# A helical minibinder for a TF-B3 domain-containing protein

The binder covers a patch of β-strands and an adjoining loop on a TF-B3 domain-containing protein from Lithocarpus litseifolius. Aromatic and aliphatic side chains share this surface with polar and charged groups. Every structure and outcome described here is computed, and none comes from an experiment.

Target sequence: MKKKITVSDIDSLSRLLIAKDLVKEHILPQWETSFIEGIKDGVVVAIWDFDTMTEHQLRFKQWSSNESCVFNGMWNRDFVSRRQLKVGDEIGLFWDQSNSRFNFSVLNRASSN

Starting binder, 87 residues: QSVQQLFLQLFKMLKKGQGASKKQILQILQKILPLLPKSLRKEARKVIKQAEKSGFDERSLRKLRKAAKKVEKKYKQYLFSNHSQNQ

Predicted structure:
């Protein structure tokens, strides 16, 4: 799945928002029911950065109000700052079942930082 | 050896002033080719032919880097598009 970085994804909140439809289509079908129930309280997940070949950890949590999900925890340090993410950058995400981790990549950079 | 590791090695060798041989570059490209989805292999073979014909002057190396970057970008788009566990 792909997402363009918004202002709220790089501000002081330290979280990446994933819309509920993307979560339901691309992530939840691959997880067991017990694991899905745990995302309401938040679970620690591994994220493989495809571009740098490094692994990081974030918390993945589903919001009760609208079923959207967030990656939070050290999102600003480990992704925004480390990868110099900017508004309009396009990132990719998918769940790798074989390695039980997300994969992350910067697919396109916004024009003229 | 993953596809991402092979692309990183390729671009390191194609950097200005690295002096990598045509043989080394072709060996990496030949390792990448079978790991790509079939839809990208035709474009990757064109990059191989471009490398074979290159005089390895600065202009031809820039064009080769650009062509290889296009294949890498398309490969990443393939992986991160509607990729599902069914594959």
């Amino acid at each position: 799945m792909k997402k363009k970085i918004t202002v709220s994804d790089i501000d002081s909140l330290s979280r990446l928002l994933i819309a509920k439809d993307l979560v339901k289509e691309h992530i939840l079908p691959q997880w067991e029911t017990s694991f899905i129930e745990g995302i309401k309280d938040g679970v620690v997940v591994a994220i493989w950065d495809f571009d740098t070949m490094t692994e990081h950890q974030l918390r993945f949590k589903q919001w009760s109000s609208n079923e959207s999900c967030v990656f939070n925890g050290m999102w600003n340090r480990d992704f925004v700052s480390r990868r110099q993410l900017k508004v309009g950058d396009e990132i990719g995400l998918f769940w790798d079942q074989s390695n039980s981790r997300f994969n992350f990549s910067v697919l396109n950079r916004a024009s003229s930082n | 050896q993953s596809v991402q590791q092979l692309f990183l090695q390729l671009f390191k060798m194609l950097k200005k002033g690295q002096g990598a041989s045509k043989k080394q570059i072709l060996q990496i490209l030949q390792k990448i080719l079978p790991l790509l989805p079939k839809s990208l292999r035709k474009e990757a073979r064109k990059v191989i032919k471009q490398a074979e014909k290159s005089g390895f002057d600065e202009r031809s190396l820039r064009k080769l880097r650009k062509a290889a970057k296009k294949v890498e970008k398309k490969y990443k788009q393939y992986l991160f598009s509607n990729h599902s566990q069914n594959q």

Helix 1 of the binder rests against target M53 through Q4, Q5 and L8. Helix 4 lies across target F50 and the strands, and the loop after it reaches target F94. Each step edits the template, meaning the best design so far, and is compared with it.

## The end of helix 4 and the target's strands

Step 1 combines S81D in helix 4 with H83P in the following loop, and the variant ranks about level with the template. The serine's hydrogen bond to target K2 becomes a salt bridge, while proline takes over the histidine's contact with target F94. Neither edit is kept.

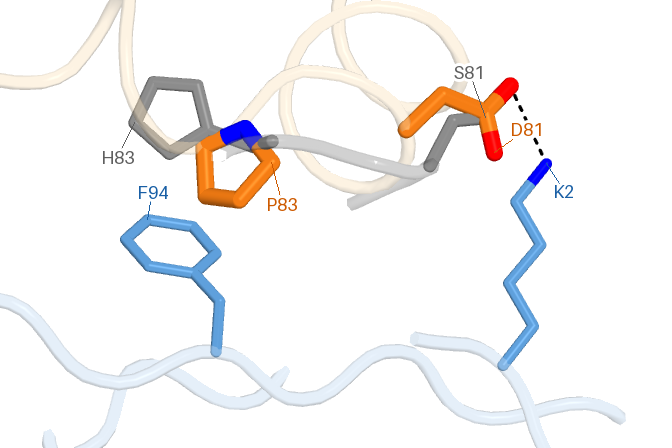
S81D and H83P beside target K2 and F94, with old side chains gray, new ones orange and target residues blue. In every panel, a dashed line is a polar contact in that particular model; the text follows the consensus of the predictions, so the two can differ.

In step 2, F80Q in helix 4 comes out far behind in the prediction. The phenylalanine nestles among target F50, G92, L93, F94, N103, F104, S105 and L107, whereas the glutamine variant has no reliable placement. A polar amide is probably a poor substitute for a ring on this largely nonpolar patch.

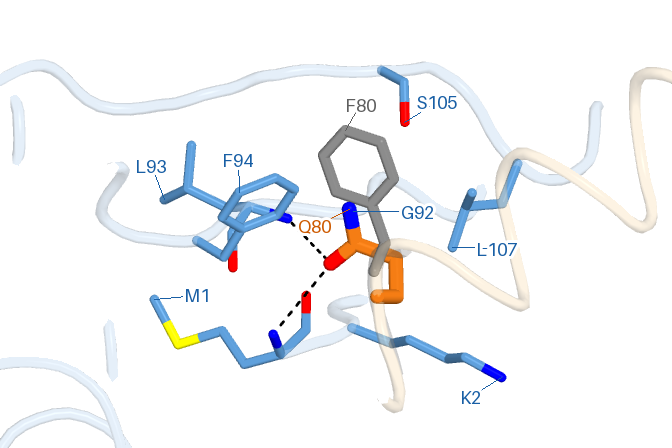
F80Q among target G92, L93, F94, S105 and L107.

## Helix 1 and the target's loop

Step 3 makes Q5W in helix 1, and the ranking hardly moves. Tryptophan leans on target M53 as glutamine does, and binder K76 loses touch with target L107. The larger side chain finds no additional partner, and Q5 stays.

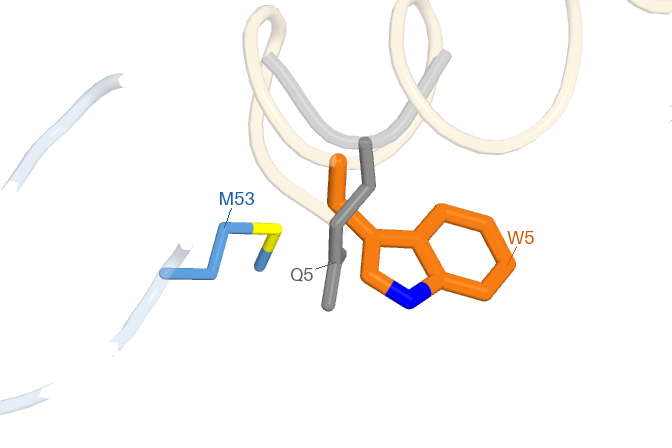
Q5W next to target M53.

## Polar side chains of helix 4

Q77E, in step 4, also ranks about level and is set aside. Glutamine hydrogen-bonds to target K2, but glutamate only grazes K2 and N108, forming no salt bridge despite its charge. Elsewhere, binder H83 picks up a contact with target H26.

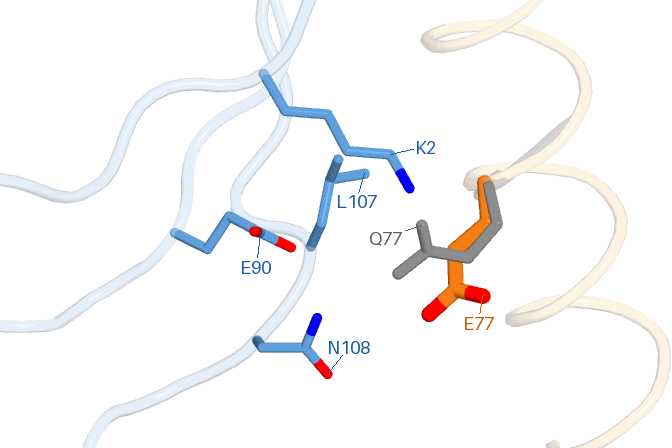
Q77E with target K2, E90, L107 and N108.

Step 5 pairs K73L with K76M and ranks far lower. In the template, K73 hydrogen-bonds to target N108, while K76 forms a salt bridge with target D51 and hydrogen bonds to S105 and the V106 backbone. Nonpolar side chains cannot supply these bonds, which may explain why the variant's position is uncertain, although the two edits cannot be weighed separately.

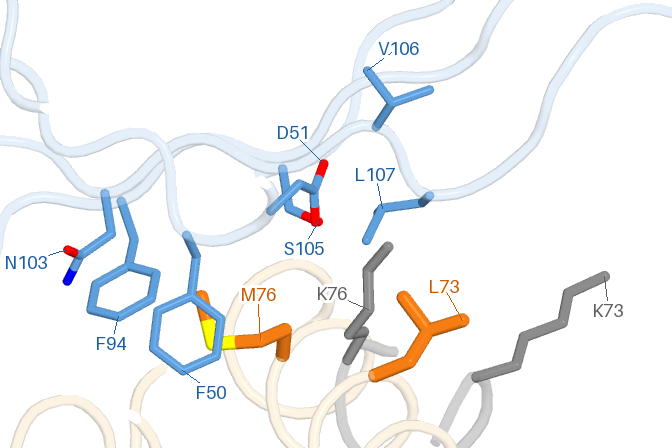
K73L and K76M near target F50, D51, S105, V106 and L107.

## Helix 4 and the tail

With L79V in helix 4 and Q87H at the C terminus, step 6 comes out ahead in the prediction. Valine retains the leucine's contact with target F50 and adds F94. Where glutamine has no steady partner, histidine hydrogen-bonds to target D96 and rests against D96 and S98. Binder Q77 also meets target L107. Either edit could account for the gain, and both enter the template.

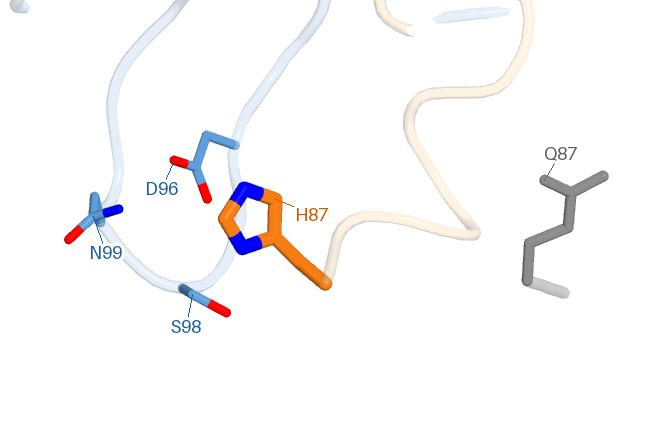
Q87H near target D96, S98 and N99, with the old binder laid onto the new pose.

Step 7 makes S81D alone, and the design ranks higher. A salt bridge to target K2 replaces the hydrogen bond, plausibly outweighing the loss of binder Q77's contact with target L107. D81 is carried forward. The same bridge accompanies no gain in step 1, but that variant has a different template and a second edit.

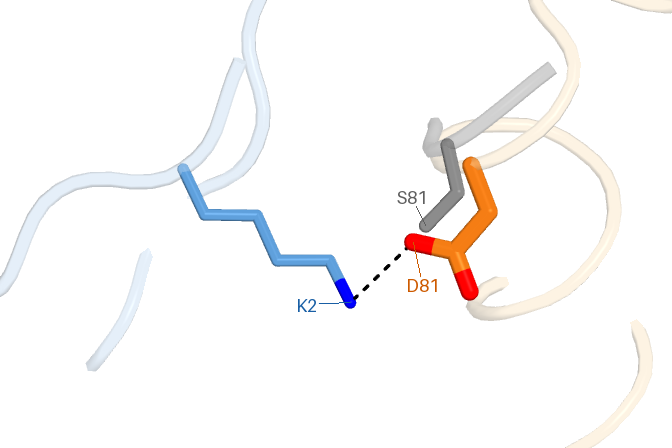
S81D beside target K2.

## Helix 4 over the strands and loop

F80L puts step 8 far behind in the prediction. The ring's broad contact with target F50 and the strands gives way to a complex that cannot be modelled with confidence. Leucine is also hydrophobic, so the patch seems to need the size or flat shape of phenylalanine as well.

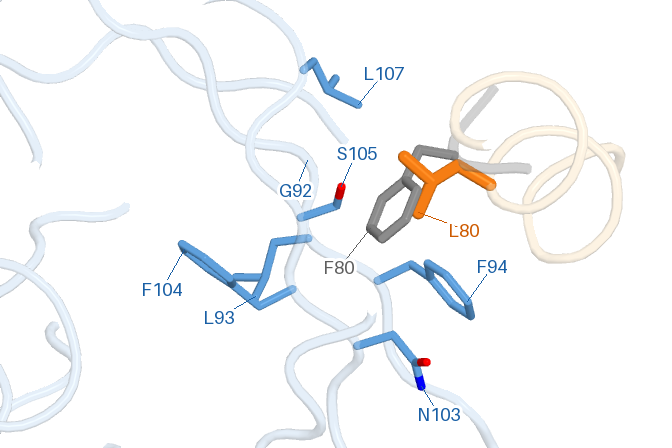
F80L against target G92, L93, F94, N103, F104, S105 and L107.

Step 9 combines L8I in helix 1 with F80V and ranks far lower. Isoleucine preserves the contact with target M53. Valine touches target K2, G92, F94 and L107 but misses the ring's other partners. Binder K76 and Q77 lose their hydrogen bonds to target S105 and K2, respectively, and binder V79 leaves target F50. The smaller residue at position 80 may unsettle the helix, though L8I could contribute.

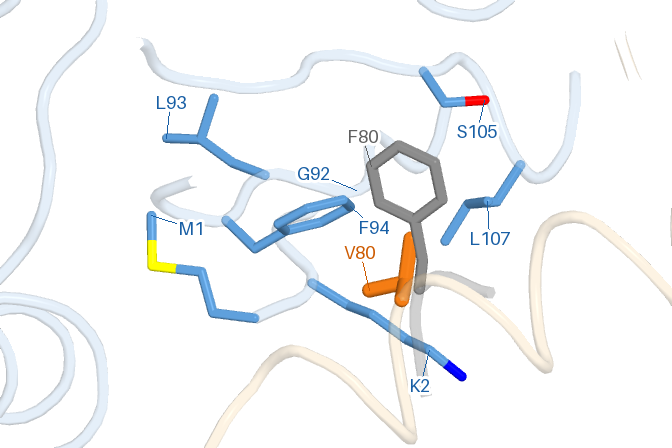
F80V with target K2, G92, L93, F94, S105 and L107.

In step 10, the charge reversal K76E comes out far behind. Lysine bonds to target D51, S105 and the V106 backbone, whereas the glutamate variant finds no convincing arrangement. Its carboxylate would be expected to repel D51 and cannot donate the lysine's hydrogen bonds.

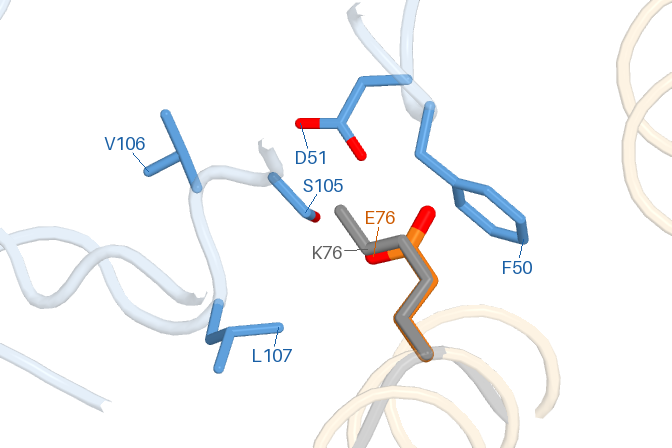
K76E near target F50, D51, S105 and V106, with the variant laid onto the earlier design's pose.

## The salt bridges and the binder's loop

Step 11 introduces D81E and the loop edit H83F, and the result ranks lower. Glutamate maintains the salt bridge to target K2 and also lies against it. Phenylalanine keeps the histidine's contact with target F94 and adds D96. These contacts do not explain the decline, and both edits are dropped.

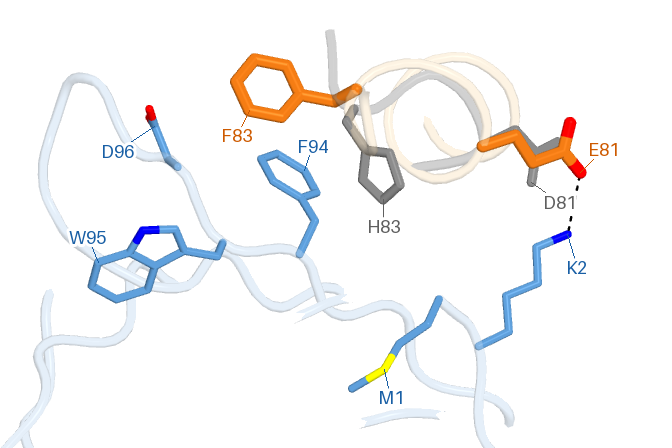
D81E and H83F with target M1, K2, F94, W95 and D96.

Step 12 joins K76R to H83P and comes out far ahead in the prediction. Arginine keeps the lysine's partners, target F50, D51, S105 and V106, and proline replaces histidine against target F94. The contacts that change lie elsewhere: binder Q4 gains a hydrogen bond to the target D51 backbone, binder L8 meets target T52, and binder K73 settles against target N108, while binder Q77 loses its bond to target K2.

Arginine's broad guanidinium group may hold its polar partners in better geometry, and proline may stiffen the loop. Neither edit is tested alone, so neither can take the credit. Both enter the template.

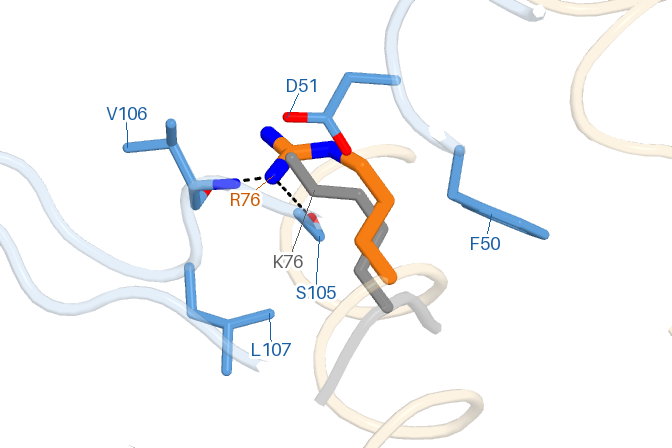
K76R among target F50, D51, S105, V106 and L107.

## The target-facing side of helix 4

F80T, in step 13, ranks far lower. With threonine, the binder has no dependable position on the target. This short, partly polar side chain presumably leaves bare much of the strand surface that phenylalanine covers.

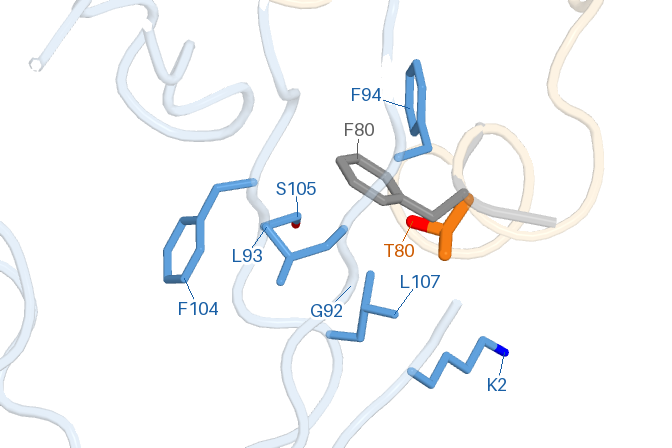
F80T near target G92, L93, F94 and L107, with the variant laid onto the earlier design's pose.

Step 14 makes F80K and falls far behind in the prediction. No trustworthy interface replaces the ring's contacts. Lysine is long but lacks a flat face, and burying its charge between target F94 and L107 is likely to be costly.

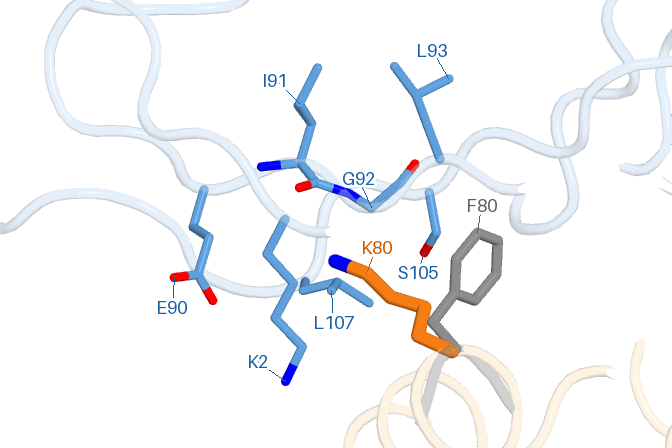
F80K near target K2, E90, G92 and L107, with the variant laid onto the earlier design's pose.

Together, R76N and F80L rank far lower in step 15. The binder's placement is again uncertain. F80L is already damaging alone in step 8, and the short, neutral asparagine may add to the harm because it cannot form arginine's salt bridge with target D51.

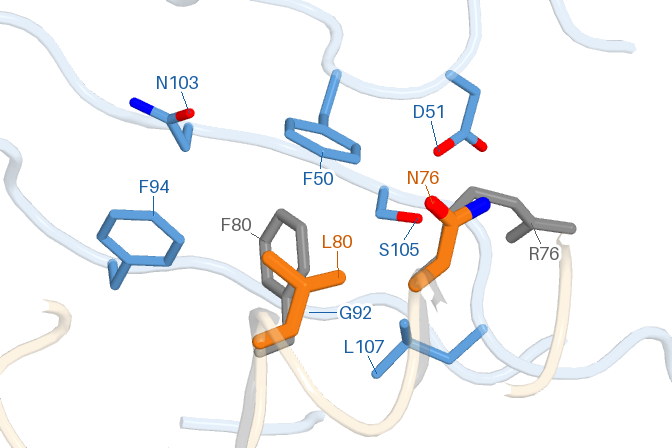
R76N and F80L near target F50, D51, F94 and L107, with the variant laid onto the earlier design's pose.

Step 16 couples R76N with Q77R and comes out far behind. Asparagine touches target F50 and hydrogen-bonds to D51, but the salt bridge and the bonds to S105 and V106 disappear. Position 77 trades hydrogen bonds to target N108 and the L107 backbone for a salt bridge with target E90, bringing its positive charge close to target K2. The contacts that binder Q4, L8 and K73 gain in step 12 vanish too. Lost bonds and charge repulsion may both contribute, and the template stands.

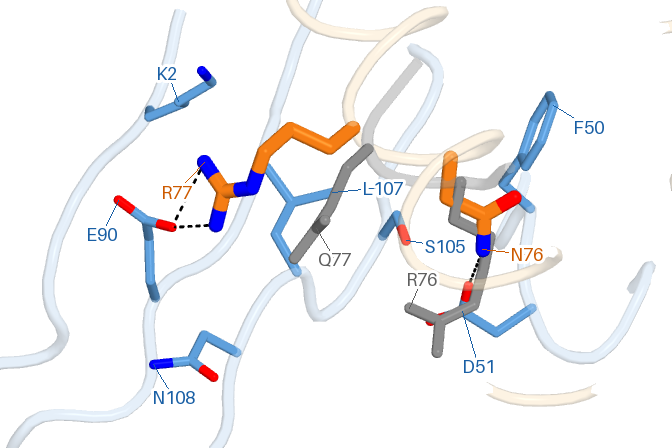
R76N and Q77R with target K2, F50, D51, E90, S105, L107 and N108.

## The whole interface

The best design is the template from step 12, which carries K76R, L79V, S81D, H83P and Q87H. It ranks far higher than the start, and its interface is predicted with confidence.

Final sequence: QSVQQLFLQLFKMLKKGQGASKKQILQILQKILPLLPKSLRKEARKVIKQAEKSGFDERSLRKLRKAAKKVEKKYRQYVFDNPSQNH

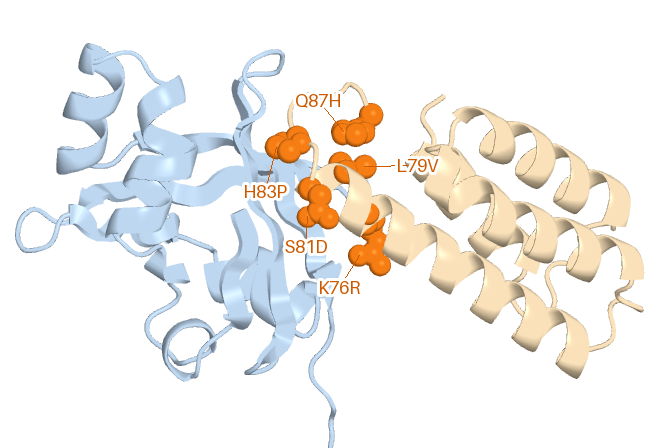
The final complex, with the target pale blue, the binder pale orange and side chains that differ from the start as orange spheres.

The predictions favor a binder built around positions 80 and 76. Position 80 calls for phenylalanine, spread over the target's strands among F50, F94 and L107. Position 76 calls for a long, positive hydrogen-bond donor that reaches target D51, S105 and the V106 backbone, with arginine in the best design.

Around these, aspartate is favored at 81, opposite target K2. Binder K73 and Q77 bond to target N108, Y75 and V79 cover target F50, and helix 1 rests on target M53. V79, P83 and H87 each arrive in paired edits, so their individual value is uncertain, particularly for H87, which ends up against target F50 instead of D96.

Extra bulk at binder position 5 offers no predicted benefit. The changes to avoid are aliphatic, polar or charged replacements at 80 and, most likely, any that remove the positive charge at 76.